Mutating an antibody Fv against a DUF1902 protein

The target was the DUF1902 domain-containing protein from a Chloroflexota bacterium.

Target sequence: MIVLRLTCSLFWVDVRLREINGRWIASADTPNGPSLGLGERAIDAITGALEPFSSIADELISSLPAWGLDQA

Starting Fv, with its heavy (H:) and light (L:) chains each numbered sequentially: VH: EVQLQQSGGELAKPGASVKMSCKSSGYIFATDFMHWAKQAAGAGLEWIGYINPELGFIAYNAAFKGKATLAADKSSSTAYMAAAALTSEDSAVYYCARERFYEGTYWGQGTTLTVSS VL: DVLMTQAPLTLPVSLGDQASISCRSSQALLYGNIQIYLEWYLQKPGQSPALLIYKLSDRASGVPDRFSGSGSGTDFTLKISRVEAEDLGVYYCFQDLNGSGTFGGGTKLEIK

A model of the two together, with the target as the first chain:
């Protein structure tokens, strides 16, 4: 499991990310509890977990290191 | 807060199998993982594996593949670990630990397994 | 699997001493805006392990600020600034990179 700190100009969010048997599970820390994302690629799981942040999700995702996505 | 209640101690003969349980209190999130660990007397902790009870994902330490089997029953909030073909080397305290996203990891009290030689 | 090697195996101290416990991984744990998910546990005599530090340096709830975690690459350290009697026991590091968890071998903190 790794933890990604995604940032934008106003705040940050931690996303816990795992791969199990070729599937990705992401969990974003929200004030209302964890938000789950699933997918065959790490970016798909991360995007799903960020659904509650939809108005700013693109800015948060843009903070991901390219190296981390290649490793996913 | 999560509390974990593990099943009582076990006494087994060589070659037997055992199944131990770990019951969680409180709500179980789809992001929660139940870990299992072994601690032989006077030894350190060994990670056995984990299960996601809601989604059914399982991973094992390679050293425990074929020895340990993990399962969960969502309706009773109970996780299980079974061990087969027991030897005296399986004598240990076995812990369950619930990984919870924003609260950290909660440990059960341990189940002592004694395999008579 | 990633091997975790702890040192020392036994650390005798007097109360009030500073203590330093090392954990070394067989491969680099990730860095940058990828937070290293390294944990430290204390197992007091006769008790289950309890979480002290997660995400390398974050203290778990209720853990005193005399405990600090640090490190990068393959080298990680737990420091206790002033050892108290309730700090005695065995310390373990733990990592869960690539979906396979590994504990260090343990460091016993004991009175001289």

All structures and outcomes here are computed predictions, and none has been tested by experiment.

Step 1. H:Y102N + L:D96Y was predicted to destabilize the complex relative to the starting design. In CDR-H3, H:Tyr102 had rested against target Pro34. In CDR-L3, L:Asp96 had made a backbone hydrogen bond with target Met1 and a salt bridge with target Arg18. The variant could not be placed reliably, and either the lost ring or the lost charge could have been responsible. Neither mutation was kept.

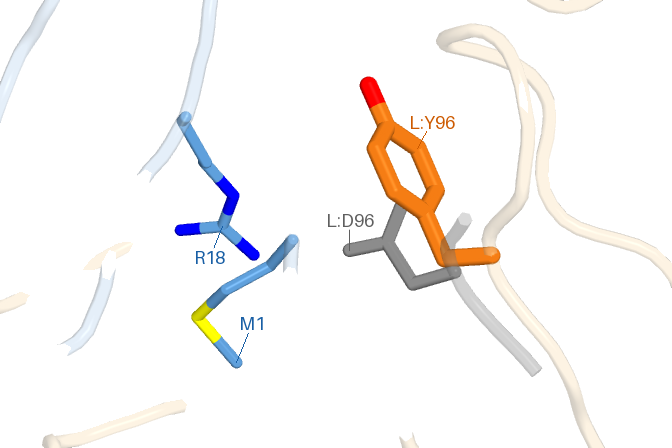
L:D96Y beside target Met1 and Arg18, laid onto the earlier pose, with the old side chain gray, the new one orange and target residues blue. Each close-up shows one of several predicted models, with close polar atoms joined by dashes; some don't hold up in repeat predictions, and the text doesn't count them.

Step 2. With H:F101Y + L:D96E, predicted binding rose, and this variant became the running best. In CDR-H3, H:Phe101 had contacted target Arg16, Ser27 and Pro34. The tyrosine lay against Arg16, Ser27, Ala28 and Asp29 and hydrogen-bonded to the target backbone at Asp14 and Ser27. L:Glu96 preserved the aspartate's interactions and added a hydrogen bond to the backbone of target Met1. Both the new hydroxyl and the longer acid plausibly helped, but their effects were not separated.

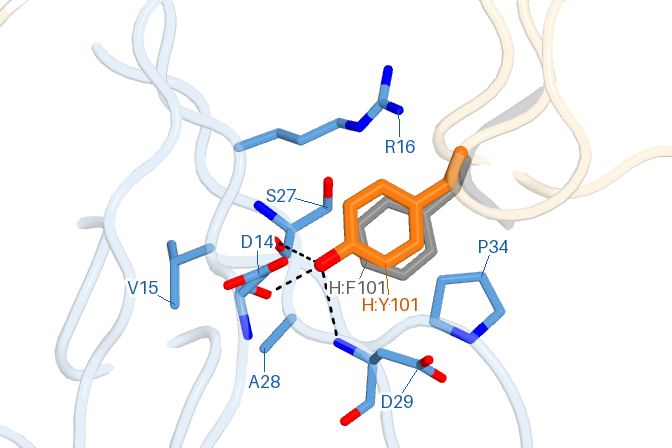
H:F101Y among target Asp14, Arg16, Ser27, Ala28, Asp29 and Pro34.

Step 3. The binder bearing H:F33W + L:E96I was predicted to engage the target far less tightly than the running best, and was dropped. H:Phe33 in CDR-H1 had leaned on target Arg18 and Ile20, while L:Glu96 had held target Met1 and Arg18. No dependable binding geometry emerged. Isoleucine cannot form a salt bridge, which offered one explanation, although this pair alone could not assign the blame.

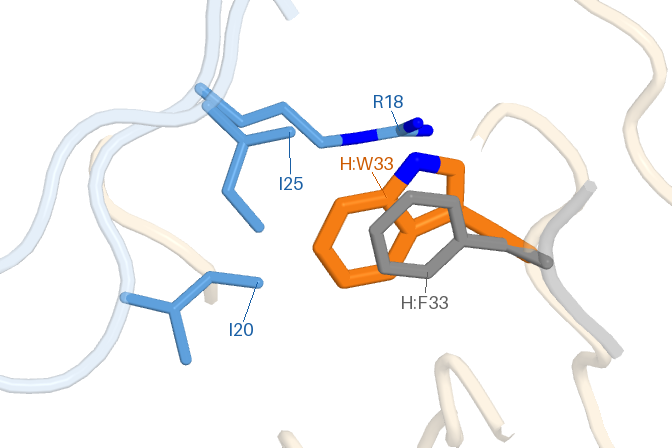
H:F33W laid onto the earlier pose, with target Arg18, Ile20 and Ile25.

Step 4. L:Y31L stabilized the modelled complex and was carried forward. The CDR-L1 tyrosine had touched target Ile2, Trp24 and Trp67, and leucine retained Ile2 and Trp24. The binder shifted, so that H:Thr31 hydrogen-bonded to the backbone of target Pro34 while H:Phe33 left target Ile20. A wholly nonpolar side chain may have suited this hydrophobic patch, though the gain could also have come from the rearrangement.

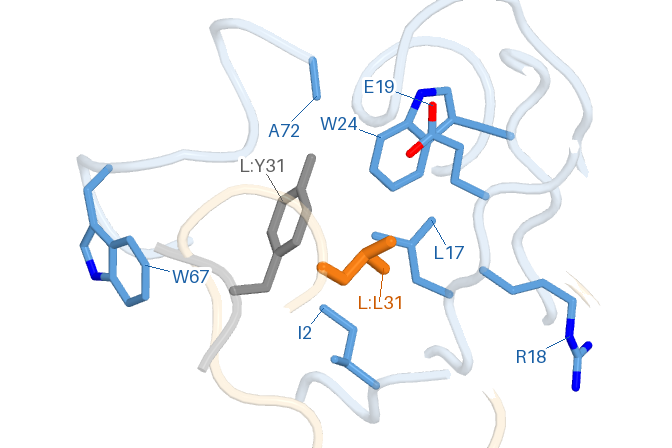
L:Y31L near target Ile2, Trp24 and Trp67.

Step 5. Given L:E96Y, predicted binding dropped sharply, and the glutamate stayed. Its contacts with target Met1 and salt bridge to target Arg18 gave way to a complex with no trustworthy arrangement. This mutation isolated the position, suggesting that a bulky neutral ring could not stand in for an acid beside the arginine.

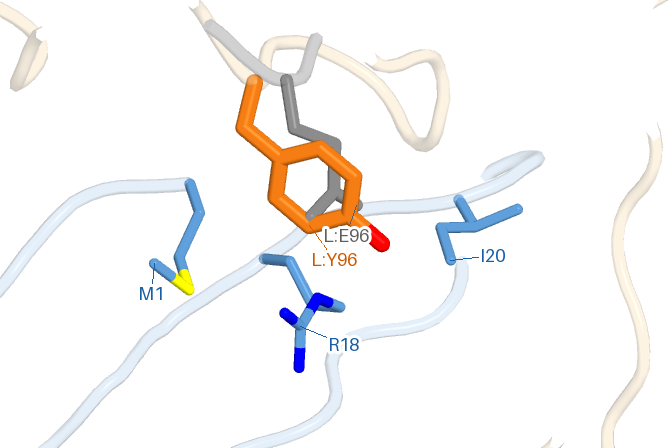
L:E96Y laid onto the earlier pose, with target Met1, Arg18 and Ile20.

Step 6. The binder bearing H:Y50M was expected to engage the target about as tightly as the running best, which was retained. H:Tyr50 in CDR-H2 had both pressed against target Arg18 and hydrogen-bonded to it; methionine kept only the packing. As the binder moved, H:Phe57 reached target Arg23 and Leu38, and H:Glu99 lost its salt bridge to target Arg16. The tyrosine's hydrogen bond seemed dispensable, or else the new contacts offset its loss.

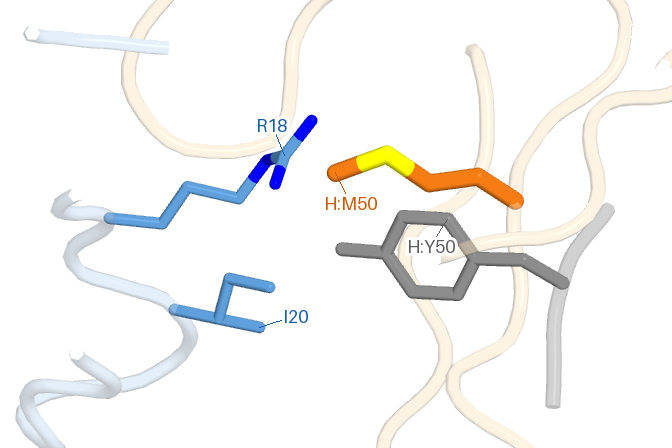
H:Y50M beside target Arg18 and Ile20.

Step 7. H:E99D greatly destabilized the computed complex and was discarded. H:Glu99 in CDR-H3 had formed salt bridges with target Arg16 and Arg18, neighbours on one face of a strand. With aspartate, the binder's placement became uncertain. Since the charge was unchanged, the likely problem was reach, aspartate being one methylene shorter.

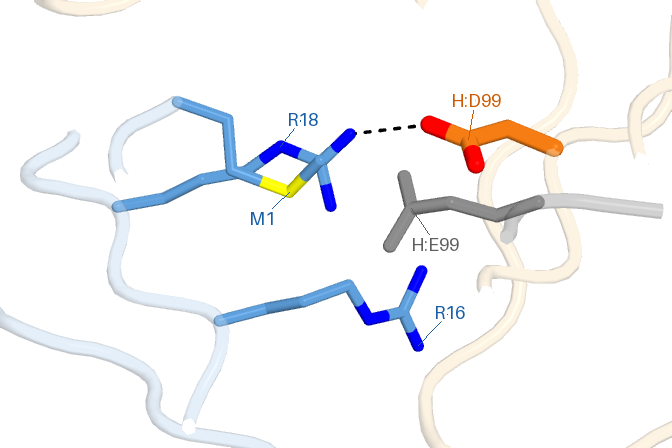
H:E99D with target Met1, Arg16 and Arg18.

Step 8. With H:E99G, predicted binding fell steeply, so H:Glu99 again remained. Glycine removed the side chain that had paired with target Arg16 and Arg18, and no convincing complex formed. Added loop flexibility may have contributed, but together with the aspartate result this pointed to a need for both charge and length.

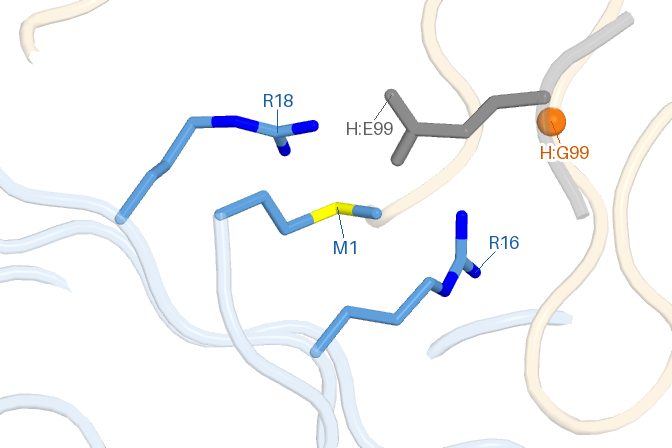
H:E99G laid onto the earlier pose, with target Met1, Arg16 and Arg18.

Step 9. The binder bearing L:I34M + L:G99S was predicted to hold the target far less tightly than the running best, and was set aside. In CDR-L1, L:Ile34 had contacted target Ile2, Trp67 and Leu69; methionine exchanged Leu69 for Leu4. In CDR-L3, L:Gly99 had only grazed target Glu19 and Ile20, whereas serine hydrogen-bonded to the Glu19 backbone. The binder shifted and lost CDR-H1 contacts with target Asn32 and Pro34. The contacts did not explain so large a loss or single out either mutation.

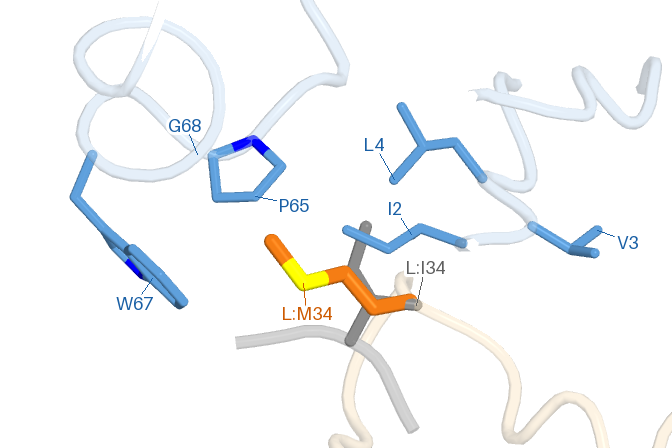
L:I34M near target Ile2, Leu4, Pro65 and Trp67, with the old binder laid onto the new pose.

Step 10. L:N33M strongly destabilized the modelled complex and was not kept. The CDR-L1 asparagine had rested on target Trp67, but methionine merely brushed target Pro65. The binder again moved, giving up CDR-H1 contacts with target Asn32 and Pro34. The longer hydrophobic side chain apparently found nowhere to settle.

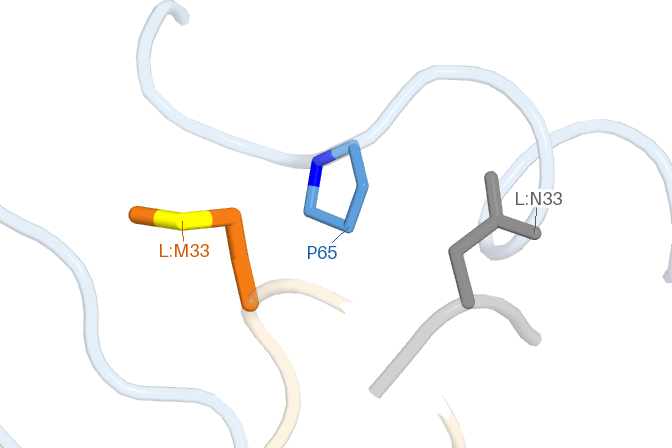
L:N33M near target Pro65, with the old binder laid onto the new pose.

Step 11. Given L:L31F, predicted binding stayed about level, and leucine was retained. Phenylalanine kept leucine's contacts with target Ile2 and Trp24 and also reached target Ala72. The patch seemed to accept either nonpolar shape, so the earlier gain over tyrosine was probably not just a matter of removing a ring.

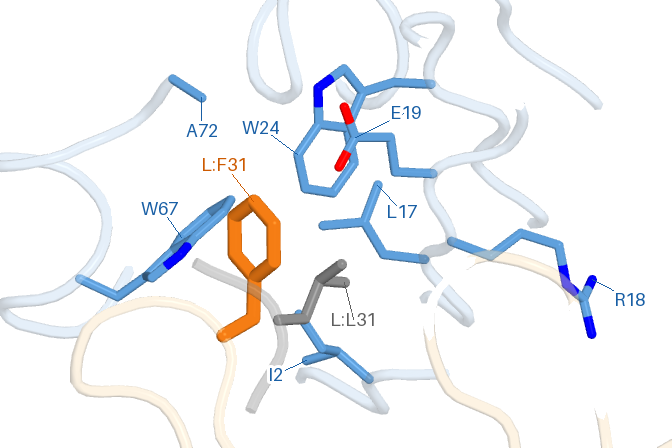
L:L31F among target Ile2, Trp24, Trp67 and Ala72.

Step 12. The binder bearing H:F33L was expected to engage the target much less tightly than the running best, and was rejected. H:Phe33 had covered target Arg18 and Ile25, while the leucine variant had no reliable placement. A flat aromatic face can lie along an arginine and its hydrophobic neighbours, which a smaller, branched side chain probably did less well.

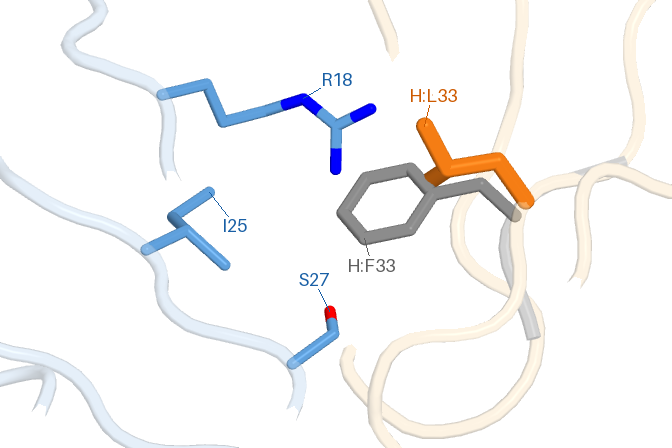
H:F33L laid onto the earlier pose, with target Arg18, Ile25 and Ser27.

Step 13. L:E96R was predicted to destabilize the complex severely, and the running best stood. The glutamate had bonded to the backbone of target Met1 and paired with target Arg18; the arginine variant could not be positioned with confidence. Reversing the charge presumably turned attraction into repulsion, consistent with the poor showing of every nonacidic residue tried here.

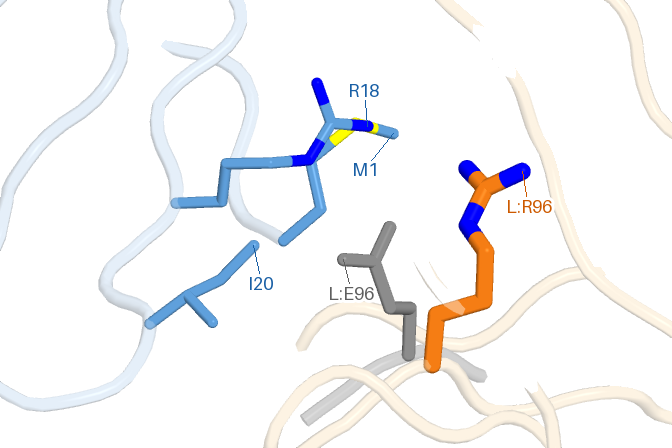
L:E96R laid onto the earlier pose, with target Met1, Arg18 and Ile20.

Step 14. With H:F33W alone, predicted binding rose, giving a new running best. Tryptophan kept phenylalanine's contacts with target Arg18 and Ile25 and extended to Ile20. In the shifted complex, H:Tyr50 also met target Ile20 and H:Phe57 met target Arg23 and Leu38, although some CDR-H1 contacts with target Asn32 and Pro34 disappeared. The broader ring probably covered these strands better. This also implicated L:E96I in the loss at step 3, where a useful mutation may have been masked by its partner.

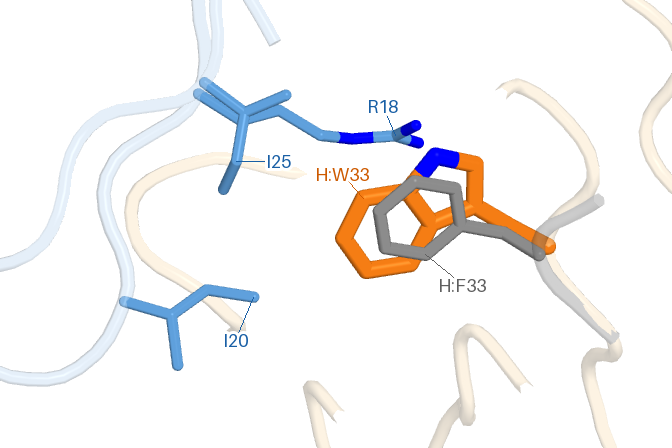
H:F33W against target Arg18, Ile20 and Ile25, with the old binder laid onto the new pose.

Step 15. The binder bearing L:L31I + L:N33D was predicted to engage the target less tightly than the running best, and was dropped. L:Leu31 by now only skimmed target Trp67, whereas isoleucine contacted target Ile2, Trp24 and Trp67. L:Asn33 had rested on target Pro65, but aspartate made just a glancing contact with target Trp67. As the binder moved, H:Tyr101 lost hydrogen bonds to target Arg16 and Ser27. Those losses, or a charge placed beside a hydrophobic surface, may have outweighed the added packing.

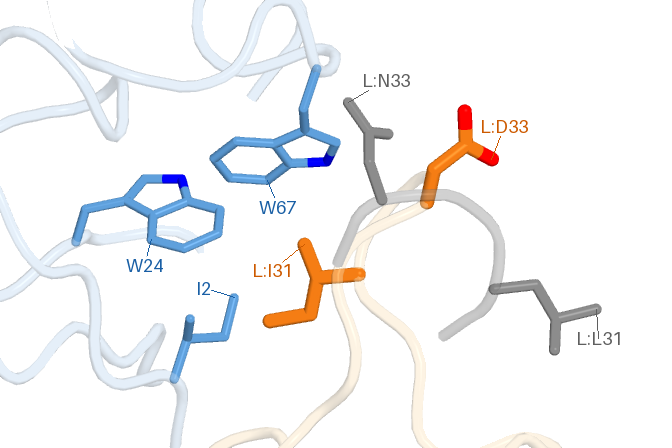
L:L31I + L:N33D near target Ile2, Trp24 and Trp67, with the old binder laid onto the new pose.

Step 16. H:A30W left the predicted stability of the complex essentially unchanged and was not adopted. The CDR-H1 alanine had scarcely reached target Leu36, and tryptophan found no consistent partner. The binder shifted and traded contacts elsewhere, but extra bulk at this edge of the interface seemed to offer nothing.

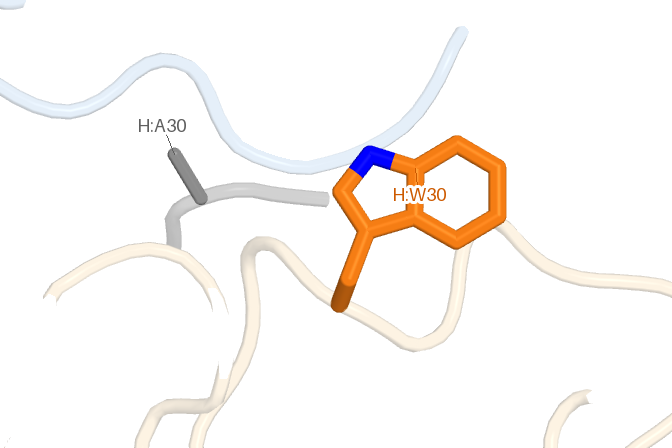
H:A30W with the old binder laid onto the new pose and no target residue close enough to draw.

Step 17. Given H:Y50P + H:Y101F, predicted binding dropped, and both tyrosines stayed. Proline gave up the contacts of H:Tyr50 with target Arg18 and Ile20. H:Tyr101 had hydrogen-bonded to target Arg16, Ser27 and Asp29 and lain against Pro34, whereas phenylalanine hardly reached Arg16. This fitted a useful role for the hydroxyl, but proline could also have distorted the binder's backbone, so the cause remained unresolved.

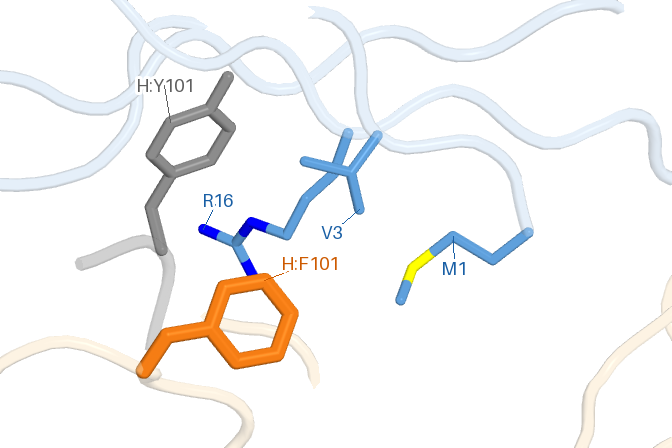
H:Y101F near target Met1, Val3 and Arg16, with the old binder laid onto the new pose.

The best design overall came from step 14 and carried H:F33W + H:F101Y + L:Y31L + L:D96E. It was predicted to bind far better than the starting design, with moderate confidence in its modelled interface.

Final sequence: VH: EVQLQQSGGELAKPGASVKMSCKSSGYIFATDWMHWAKQAAGAGLEWIGYINPELGFIAYNAAFKGKATLAADKSSSTAYMAAAALTSEDSAVYYCARERYYEGTYWGQGTTLTVSS VL: DVLMTQAPLTLPVSLGDQASISCRSSQALLLGNIQIYLEWYLQKPGQSPALLIYKLSDRASGVPDRFSGSGSGTDFTLKISRVEAEDLGVYYCFQELNGSGTFGGGTKLEIK

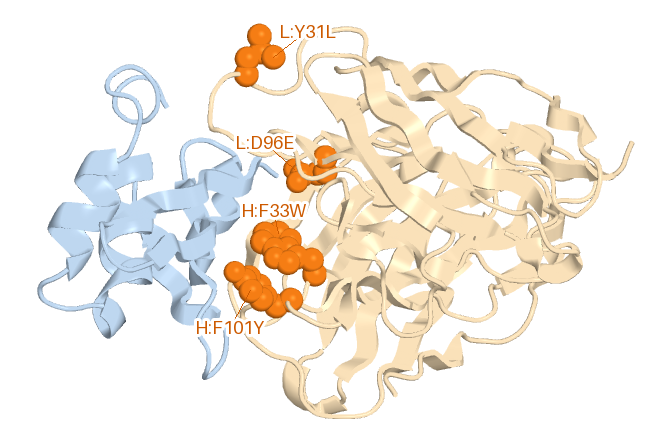
The whole final complex, with the target pale blue, the binder pale orange and the side chains that differ from the start as orange spheres.

The predictions favored a binder that surrounded target Arg18 with acids and aromatic surface. That meant glutamate at H:99, where even aspartate fared poorly, an acid at L:96, and a broad ring at H:33, preferably tryptophan, spanning target Arg18, Ile20 and Ile25. Tyrosine at H:101 supplied packing and hydrogen bonds around target Arg16, Ser27 and Asp29, although its benefit was never isolated. Near target Ile2 and Trp24, leucine or phenylalanine suited L:31, while H:50 accepted tyrosine or methionine.

The predictions disfavored removing either acid, reversing the charge at L:96, shrinking H:33 to leucine and replacing L:Asn33 with methionine. Bulk at H:30 brought no gain, and new local contacts were no assurance of improvement when the rest of the binder moved.